# Exploring a minibinder for an HxlR family regulator

The target is an HxlR family transcriptional regulator from Kibdelosporangium, or possibly one domain of it.

Target sequence: MLIADCPARLAFDIVSNTWNAVVIWALKDGPLRHSELRRRIGGISAKVLTETLRRLTDYGLVRPAYELTALGRTMLGPIEAMGKWAHEHGPDVSVVR

Starting binder sequence: SIDDRGFFRAYREPGRLALTFIGLIIGAPVSEEEIEELKARLSAMTDEQAEPMFEAAEEMLQGIMPDEADEIVRRMREFYEEVKRQ

Backbone model:
């Protein structure tokens, strides 16, 4: 079933990439430098963070010296919805019995 | 509320389950290995565990695909019910 147009499908593809979503979320409270993002996110290599920021910049969601654009801020709600569920209920559904 | 570290881990791990599920429904590339893992995870869930997942999916999809959100979630519920019958 292919029911989303190009912009809606792109938005889903963006939020479904884990590092995209995490970087966008980390920037929710204002601009951060590359080193500050890396420290705040944890577990991301410098190479992966650089590639993620470049991609998000190409999409128009982030701009140097790394902050969300207005378009980037529109992604925060969808990311929050999924992350909140995952945090509150994810351990329960992650355990196979 | 929720701290950032917990949010990042949750999004990367259990959040991936729900995102893979949505991806399958809308026709994103999902491997057979991912489909089998998804089915196993869904089969292990109770209806009470699944309902919040569907609600979160609807809330997220209303934000990015409002015209399709209801139909996507309806198909997700159908898939879940089919898995549970097996």
């Amino acid at each position: 079933m292919l029911i989303a147009d190009c912009p809606a499908r792109l938005a889903f593809d963006i939020v479904s990439n884990t590092w995209n979503a995490v970087v966008i979320w980390a920037l929710k409270d204002g601009p951060l430098r590359h080193s500050e993002l890396r420290r705040r996110i944890g577990g991301i290599s410098a190479k992966v963070l650089t590639e993620t920021l470049r991609r998000l910049t190409d999409y128009g969601l982030v701009r140097p010296a790394y902050e969300l654009t207005a378009l980037g801020r529109t992604m925060l709600g969808p990311i929050e919805a999924m992350g909140k569920w995952a945090h509150e209920h994810g351990p329960d559904v992650s355990v196979v019995r | 509320s929720i701290d950032d570290r917990g949010f990042f881990r949750a999004y990367r791990e259990p959040g991936r389950l729900a995102l893979t599920f949505i991806g399958l429904i809308i026709g994103a590339p999902v491997s057979e290995e991912e489909i089998e893992e998804l089915k196993a995870r869904l089969s292990a869930m109770t209806d009470e565990q699944a309902e919040p997942m569907f609600e979160a999916a609807e809330e997220m999809l209303q934000g990015i695909m409002p015209d399709e959100a209801d139909e996507i979630v309806r198909r997700m519920r159908e898939f879940y019910e089919e898995v549970k019958r097996q």

Every structure and binding outcome here is computed, and none has been measured.

## 1. What does L19G do?

Leu19, in the binder's first helix, rests against the target's Ser16 and Met82. With glycine there, the variant is a much poorer predicted binder than the starting design. It has no reliable modelled position on the target, probably because glycine removes a hydrophobic contact and loosens the helix.

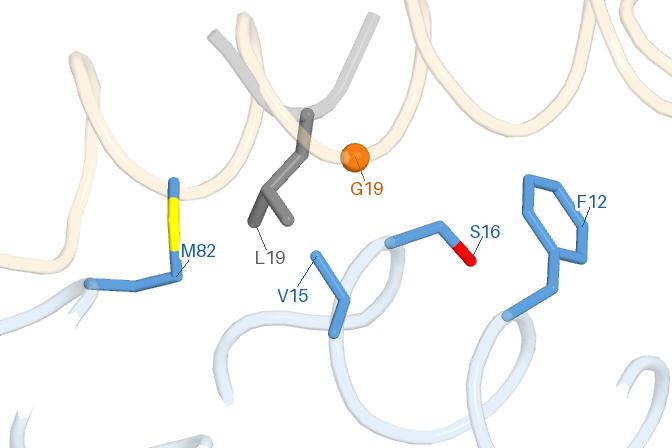
L19G near target Phe12, Val15, Ser16 and Met82, with the old side chain gray, the new one orange and target residues blue. These views use one predicted model apiece and draw its polar contacts as dashes; the description keeps to bonds found in a majority of the models.

## 2. How does A57M fare?

Ala57, in the third helix, only grazes the target's Met82. The variant is neither a better nor a poorer predicted binder, and the starting design stays. Methionine also just brushes Met82, so its length apparently adds little. Binder Arg5 loses a hydrogen bond to the backbone of target Arg40 at no evident cost.

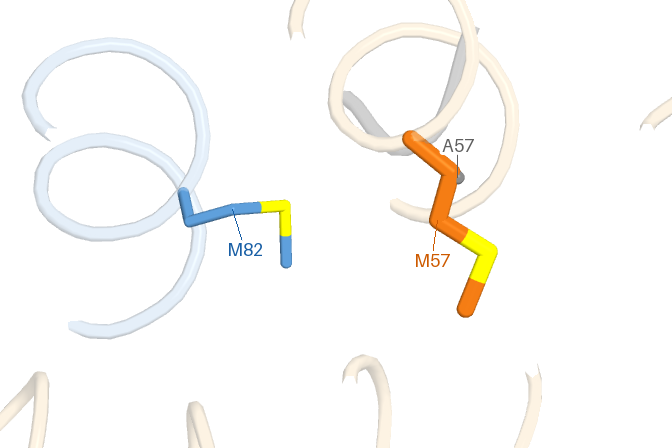
A57M beside target Met82.

## 3. What happens with L19Q?

Glutamine replaces the leucine that meets the target's Ser16 and Met82. The result is a poorer predicted binder. Gln19 keeps Ser16 but loses Met82, while binder Glu71 and Ile72 reach target Leu2. Together with the glycine variant, this suggests that position 19 needs a nonpolar side chain long enough to reach Met82.

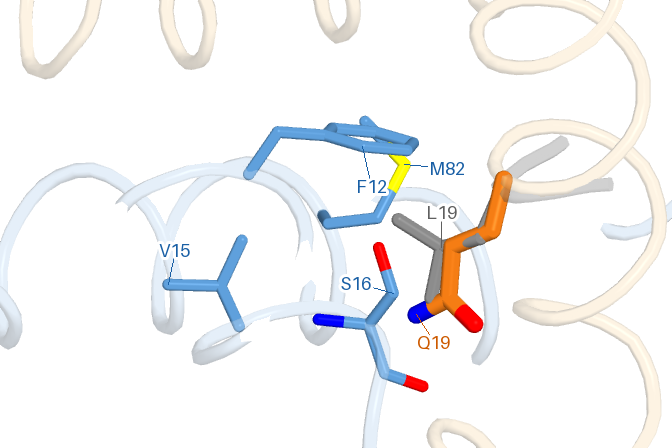
L19Q with target Phe12, Val15, Ser16 and Met82.

## 4. What comes of G15V, A56I and A57F?

Gly15, in the first helix, skims the target's Met82, Trp85 and Ala86. In the third helix, Ala56 lies against target Trp85 and Ala57 grazes Met82. This combination is a far poorer predicted binder, with no dependable placement. Enlarging three small residues may crowd the target's helix, though none can be blamed individually.

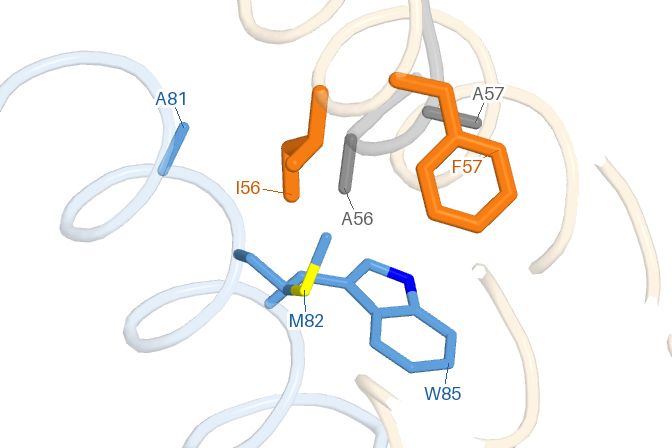
A56I and A57F near target Ala81, Met82 and Trp85.

## 5. What about A10S, M53Q and M60F?

Ala10, in the first helix, touches the target's Ala86 and His87. In the third, Met53 meets target Trp85, and Met60 meets Phe12, Pro78 and Met82. The replacements give a much poorer predicted binder whose position is uncertain. Serine and glutamine may weaken nonpolar contacts, but their effects cannot be separated from phenylalanine's.

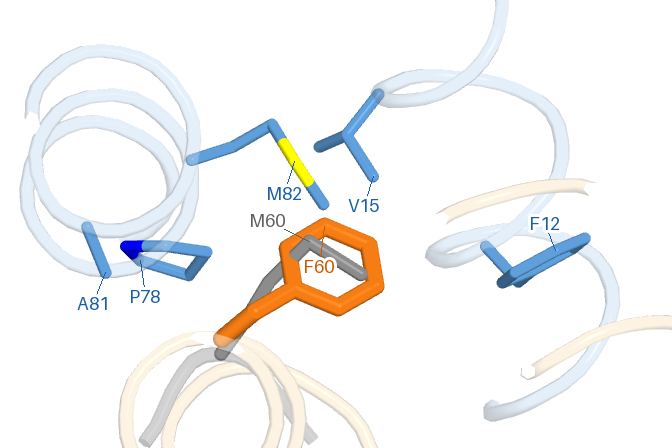
M60F among target Phe12, Val15, Pro78, Ala81 and Met82.

## 6. How do R12Y and M65L compare?

Arg12, in the first helix, lies along the target's Thr18 and Trp19, while loop residue Met65 touches target Ala8 and Phe12. The pair makes a far poorer predicted binder than the starting design. Both replacements exchange flexible chains for less adaptable shapes, but without a trustworthy modelled complex the cause stays open.

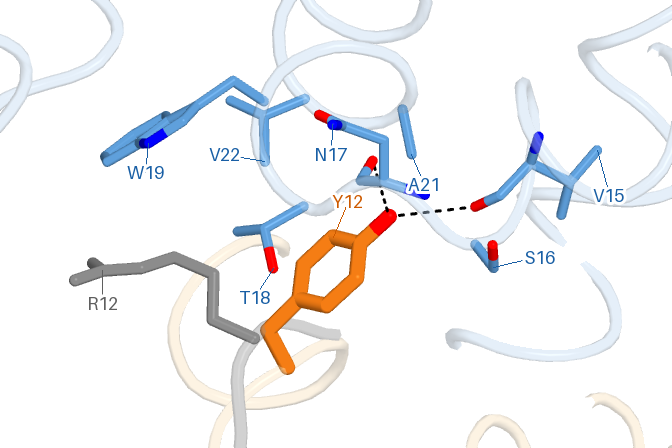
R12Y near target Ser16, Thr18, Trp19 and Val22.

## 7. What follows from A10P and I26Q?

Both sites are in the first helix, where Ala10 contacts the target's Ala86 and His87, and Ile26 its Phe12. The variant is a much poorer predicted binder and cannot be placed reliably. Proline may distort the helix, and glutamine may suit the aromatic Phe12 less than isoleucine does.

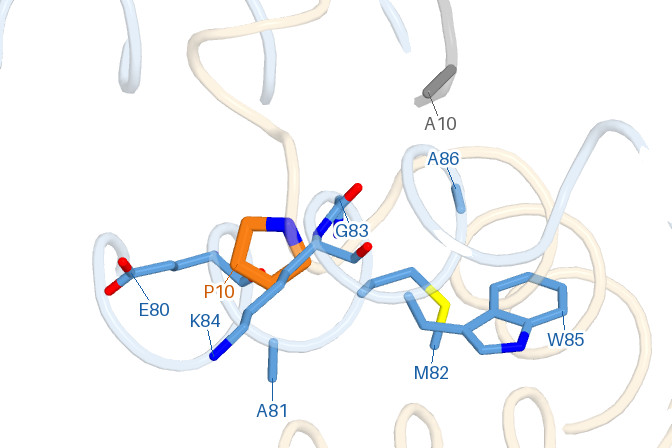
A10P, laid onto the earlier design's pose, near target Gly83, Lys84 and Ala86.

## 8. What do G6N, A18R and E68S do together?

In the first helix, Gly6 grazes the target's His87, and Ala18 nestles against its Met82 and Trp85. Glu68, in the fourth, hardly reaches target Asp5. A far poorer predicted binder results, with no convincing arrangement on the target. A long, charged arginine between hydrophobic residues is a plausible cause, though it is not tested alone.

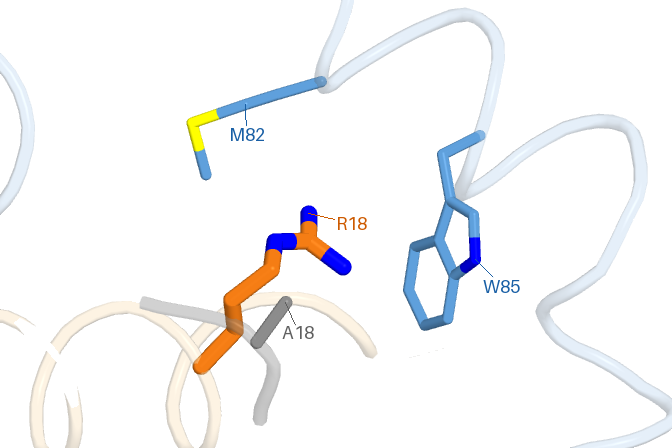
A18R beside target Met82 and Trp85.

## 9. What is the effect of A10I?

Isoleucine replaces the alanine facing the target's Ala86 and His87. This alone makes a much poorer predicted binder. Ile10 touches the same residues, and binder Arg5 loses its bond to target Arg40, as it did harmlessly with A57M. The contacts therefore explain little, but alanine's small size and helix preference may both matter.

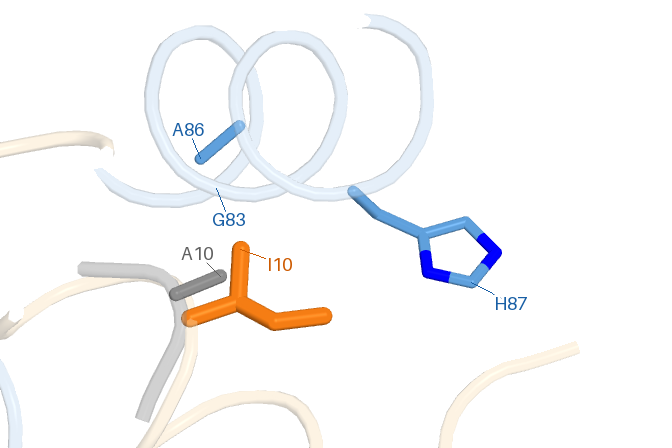
A10I facing target Gly83, Ala86 and His87.

## 10. Where do G6R, A18R and E68F lead?

Gly6 and Glu68 lightly touch the target's His87 and Asp5, respectively, while Ala18 sits against its Met82 and Trp85. The variant is a far poorer predicted binder and has no settled position. Arg18 appears in two such variants with different companions, which strengthens the suspicion against it without isolating it.

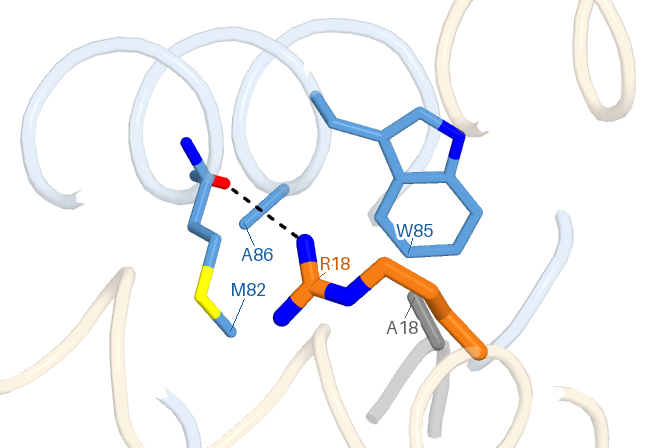
A18R near target Met82, Trp85 and Ala86.

## 11. How does M60I turn out?

Met60 reaches from the third helix to the target's Phe12, Pro78 and Met82. Isoleucine yields a much poorer predicted binder, with no credible placement. Hydrophobicity alone seems insufficient here: isoleucine is shorter and branches next to the backbone, so it may fit this hollow badly.

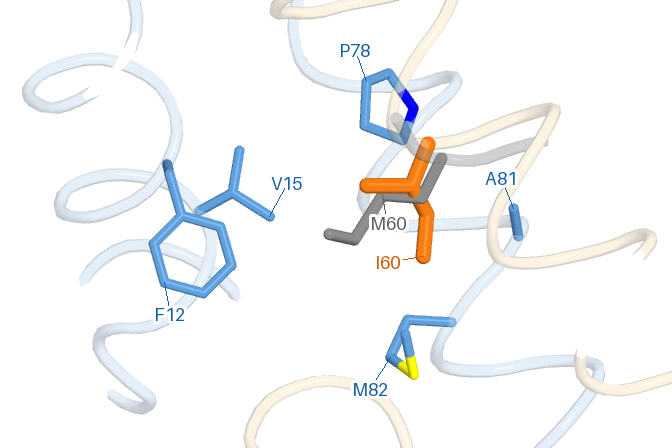
M60I among target Phe12, Val15, Pro78, Ala81 and Met82.

## 12. What changes with F8Y and I22L?

In the first helix, Phe8 contacts the target's Val22, Trp25, Ala26 and Ile41, and Ile22 its Phe12. The variant is a poorer predicted binder. Tyr8 keeps those partners and adds target Arg40, Leu22 still meets Phe12, and binder Arg5 again loses its Arg40 bond. These contacts do not explain the decline, which could stem from either replacement.

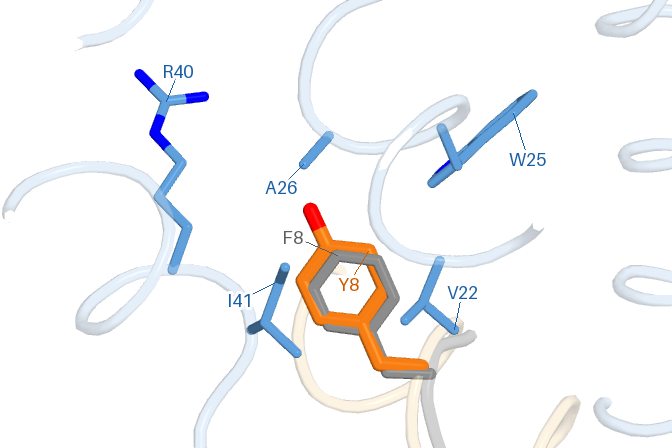
F8Y with target Val22, Trp25, Ala26, Arg40 and Ile41.

## 13. What does R41N do?

Arg41, in the second helix, only brushes Val93, Ser94 and Val96 in the target's tail. Asparagine makes a better predicted binder, and this variant becomes the best design so far. Asn41 touches Val96 and hydrogen-bonds to its backbone, suggesting that a short amide suits this exposed main chain. Binder Ala40 also gains target Val96 and Tyr11 gains Thr18, while Met60 loses Phe12.

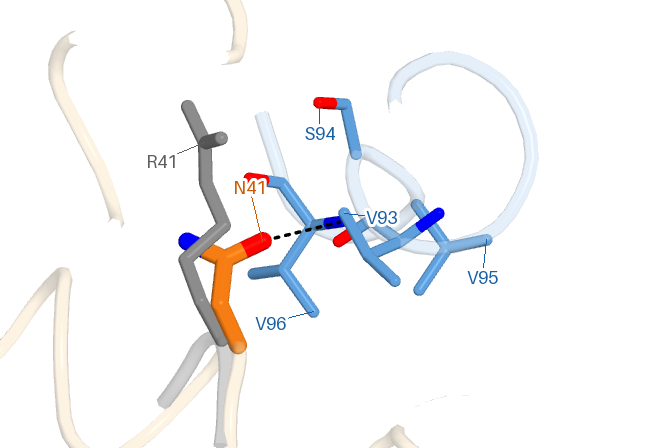
R41N beside target Val93, Ser94, Val95 and Val96.

## 14. How do I2V and F8A fare?

In the Asn41 design, loop residue Ile2 touches the target's His87, and Phe8 its Val22, Trp25, Ala26, Arg40 and Ile41. The variant is a better predicted binder, so both replacements are carried forward. Val2 retains His87, while Ala8 keeps only Val22. Binder Arg5 now bonds to target Arg40 backbone to backbone, and Asn41 gains a bond to the backbone of target Val95. Removing the ring may let the helix settle better, although I2V could contribute.

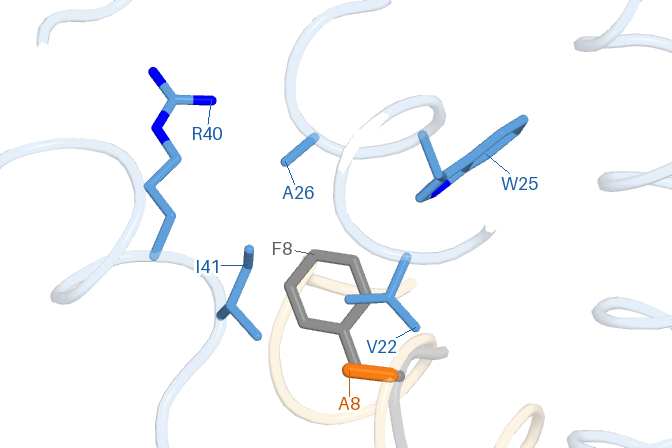
F8A with target Val22, Trp25, Ala26, Arg40 and Ile41.

## 15. What about F7L, P14E and M65A?

In the first helix, Phe7 meets the target's Trp25, Ile79 and Gly83, and Pro14 its Ala86 and Gly90. Loop residue Met65 touches target Ala8 and Phe12. Against the best design so far, this is a poorer predicted binder. Leu7 loses Ile79 and Ala65 loses Phe12, while binder Arg5 loses its Arg40 bond and Asn41 its side-chain fit against Val96. The lost hydrophobic contacts may outweigh new ones, including Glu14 with target Pro91 and hydrogen bonds from binder Asp4 and Gly27 to target Trp25 and Arg9, respectively.

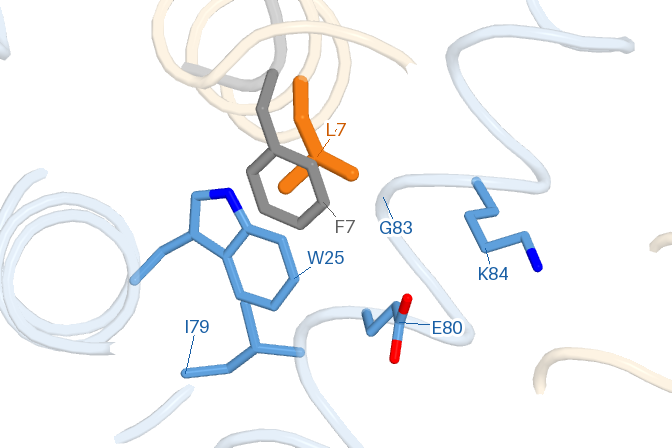
F7L near target Trp25, Ile79, Glu80, Gly83 and Lys84.

## 16. What comes of V2I, P14Y and M60F?

Val2 touches the target's His87, Pro14 its Ala86 and Gly90, and Met60 now its Val15, Pro78 and Met82. Together the replacements give a better predicted binder and are kept. The restored Ile2 adds target Lys84, Tyr14 adds Pro91 and Ser94, and Phe60 regains Phe12. Binder Gln49 gains target Val93, though Ala40 and Asn41 no longer rest against Val96. Broader coverage probably helps, but no single replacement earns the credit. Phe60 is evidently acceptable in this setting, despite the result in variant 5.

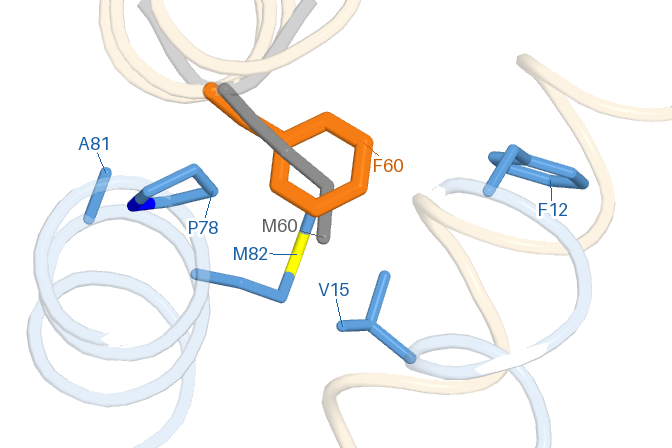
M60F surrounded by target Phe12, Val15, Pro78, Ala81 and Met82.

## What does this target want from a binder?

Variant 16 is the best overall. It carries F8A, P14Y, R41N and M60F, has a confidently modelled interface, and is a far better predicted binder than the starting design.

Final binder sequence: SIDDRGFARAYREYGRLALTFIGLIIGAPVSEEEIEELKANLSAMTDEQAEPMFEAAEEFLQGIMPDEADEIVRRMREFYEEVKRQ

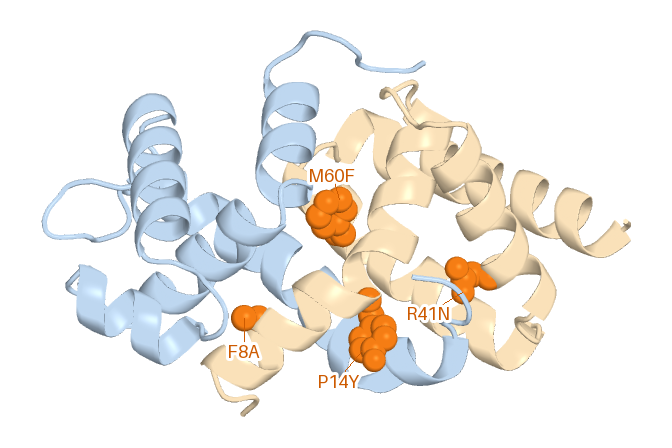
The final complex, with the target pale blue, the binder pale orange and side chains that differ from the start as orange spheres.

The predictions favor a largely hydrophobic face on the binder's first and third helices. Leu19 and methionine or phenylalanine at 60 cover the target's Met82, while Ile22, Ile26, Phe60 and Ile64 gather around its Phe12. Aromatic residues at binder positions 7, 11 and 14 span broad patches, although none is tested alone. Alanine suits position 10, and the best design also has it at 8, 18 and 56.

Polar groups anchor the edges. Binder Asp4 forms salt bridges with target Lys28 and Arg40, while binder Arg5, Asn41 and Gln49 hydrogen-bond to the target's backbone, with Asn41 supported by a single replacement.

The predictions argue against glycine or glutamine at 19 and isoleucine at 10 or 60. Less directly, they disfavor arginine at 18 and enlarging several small residues at once near the target's Met82 and Trp85.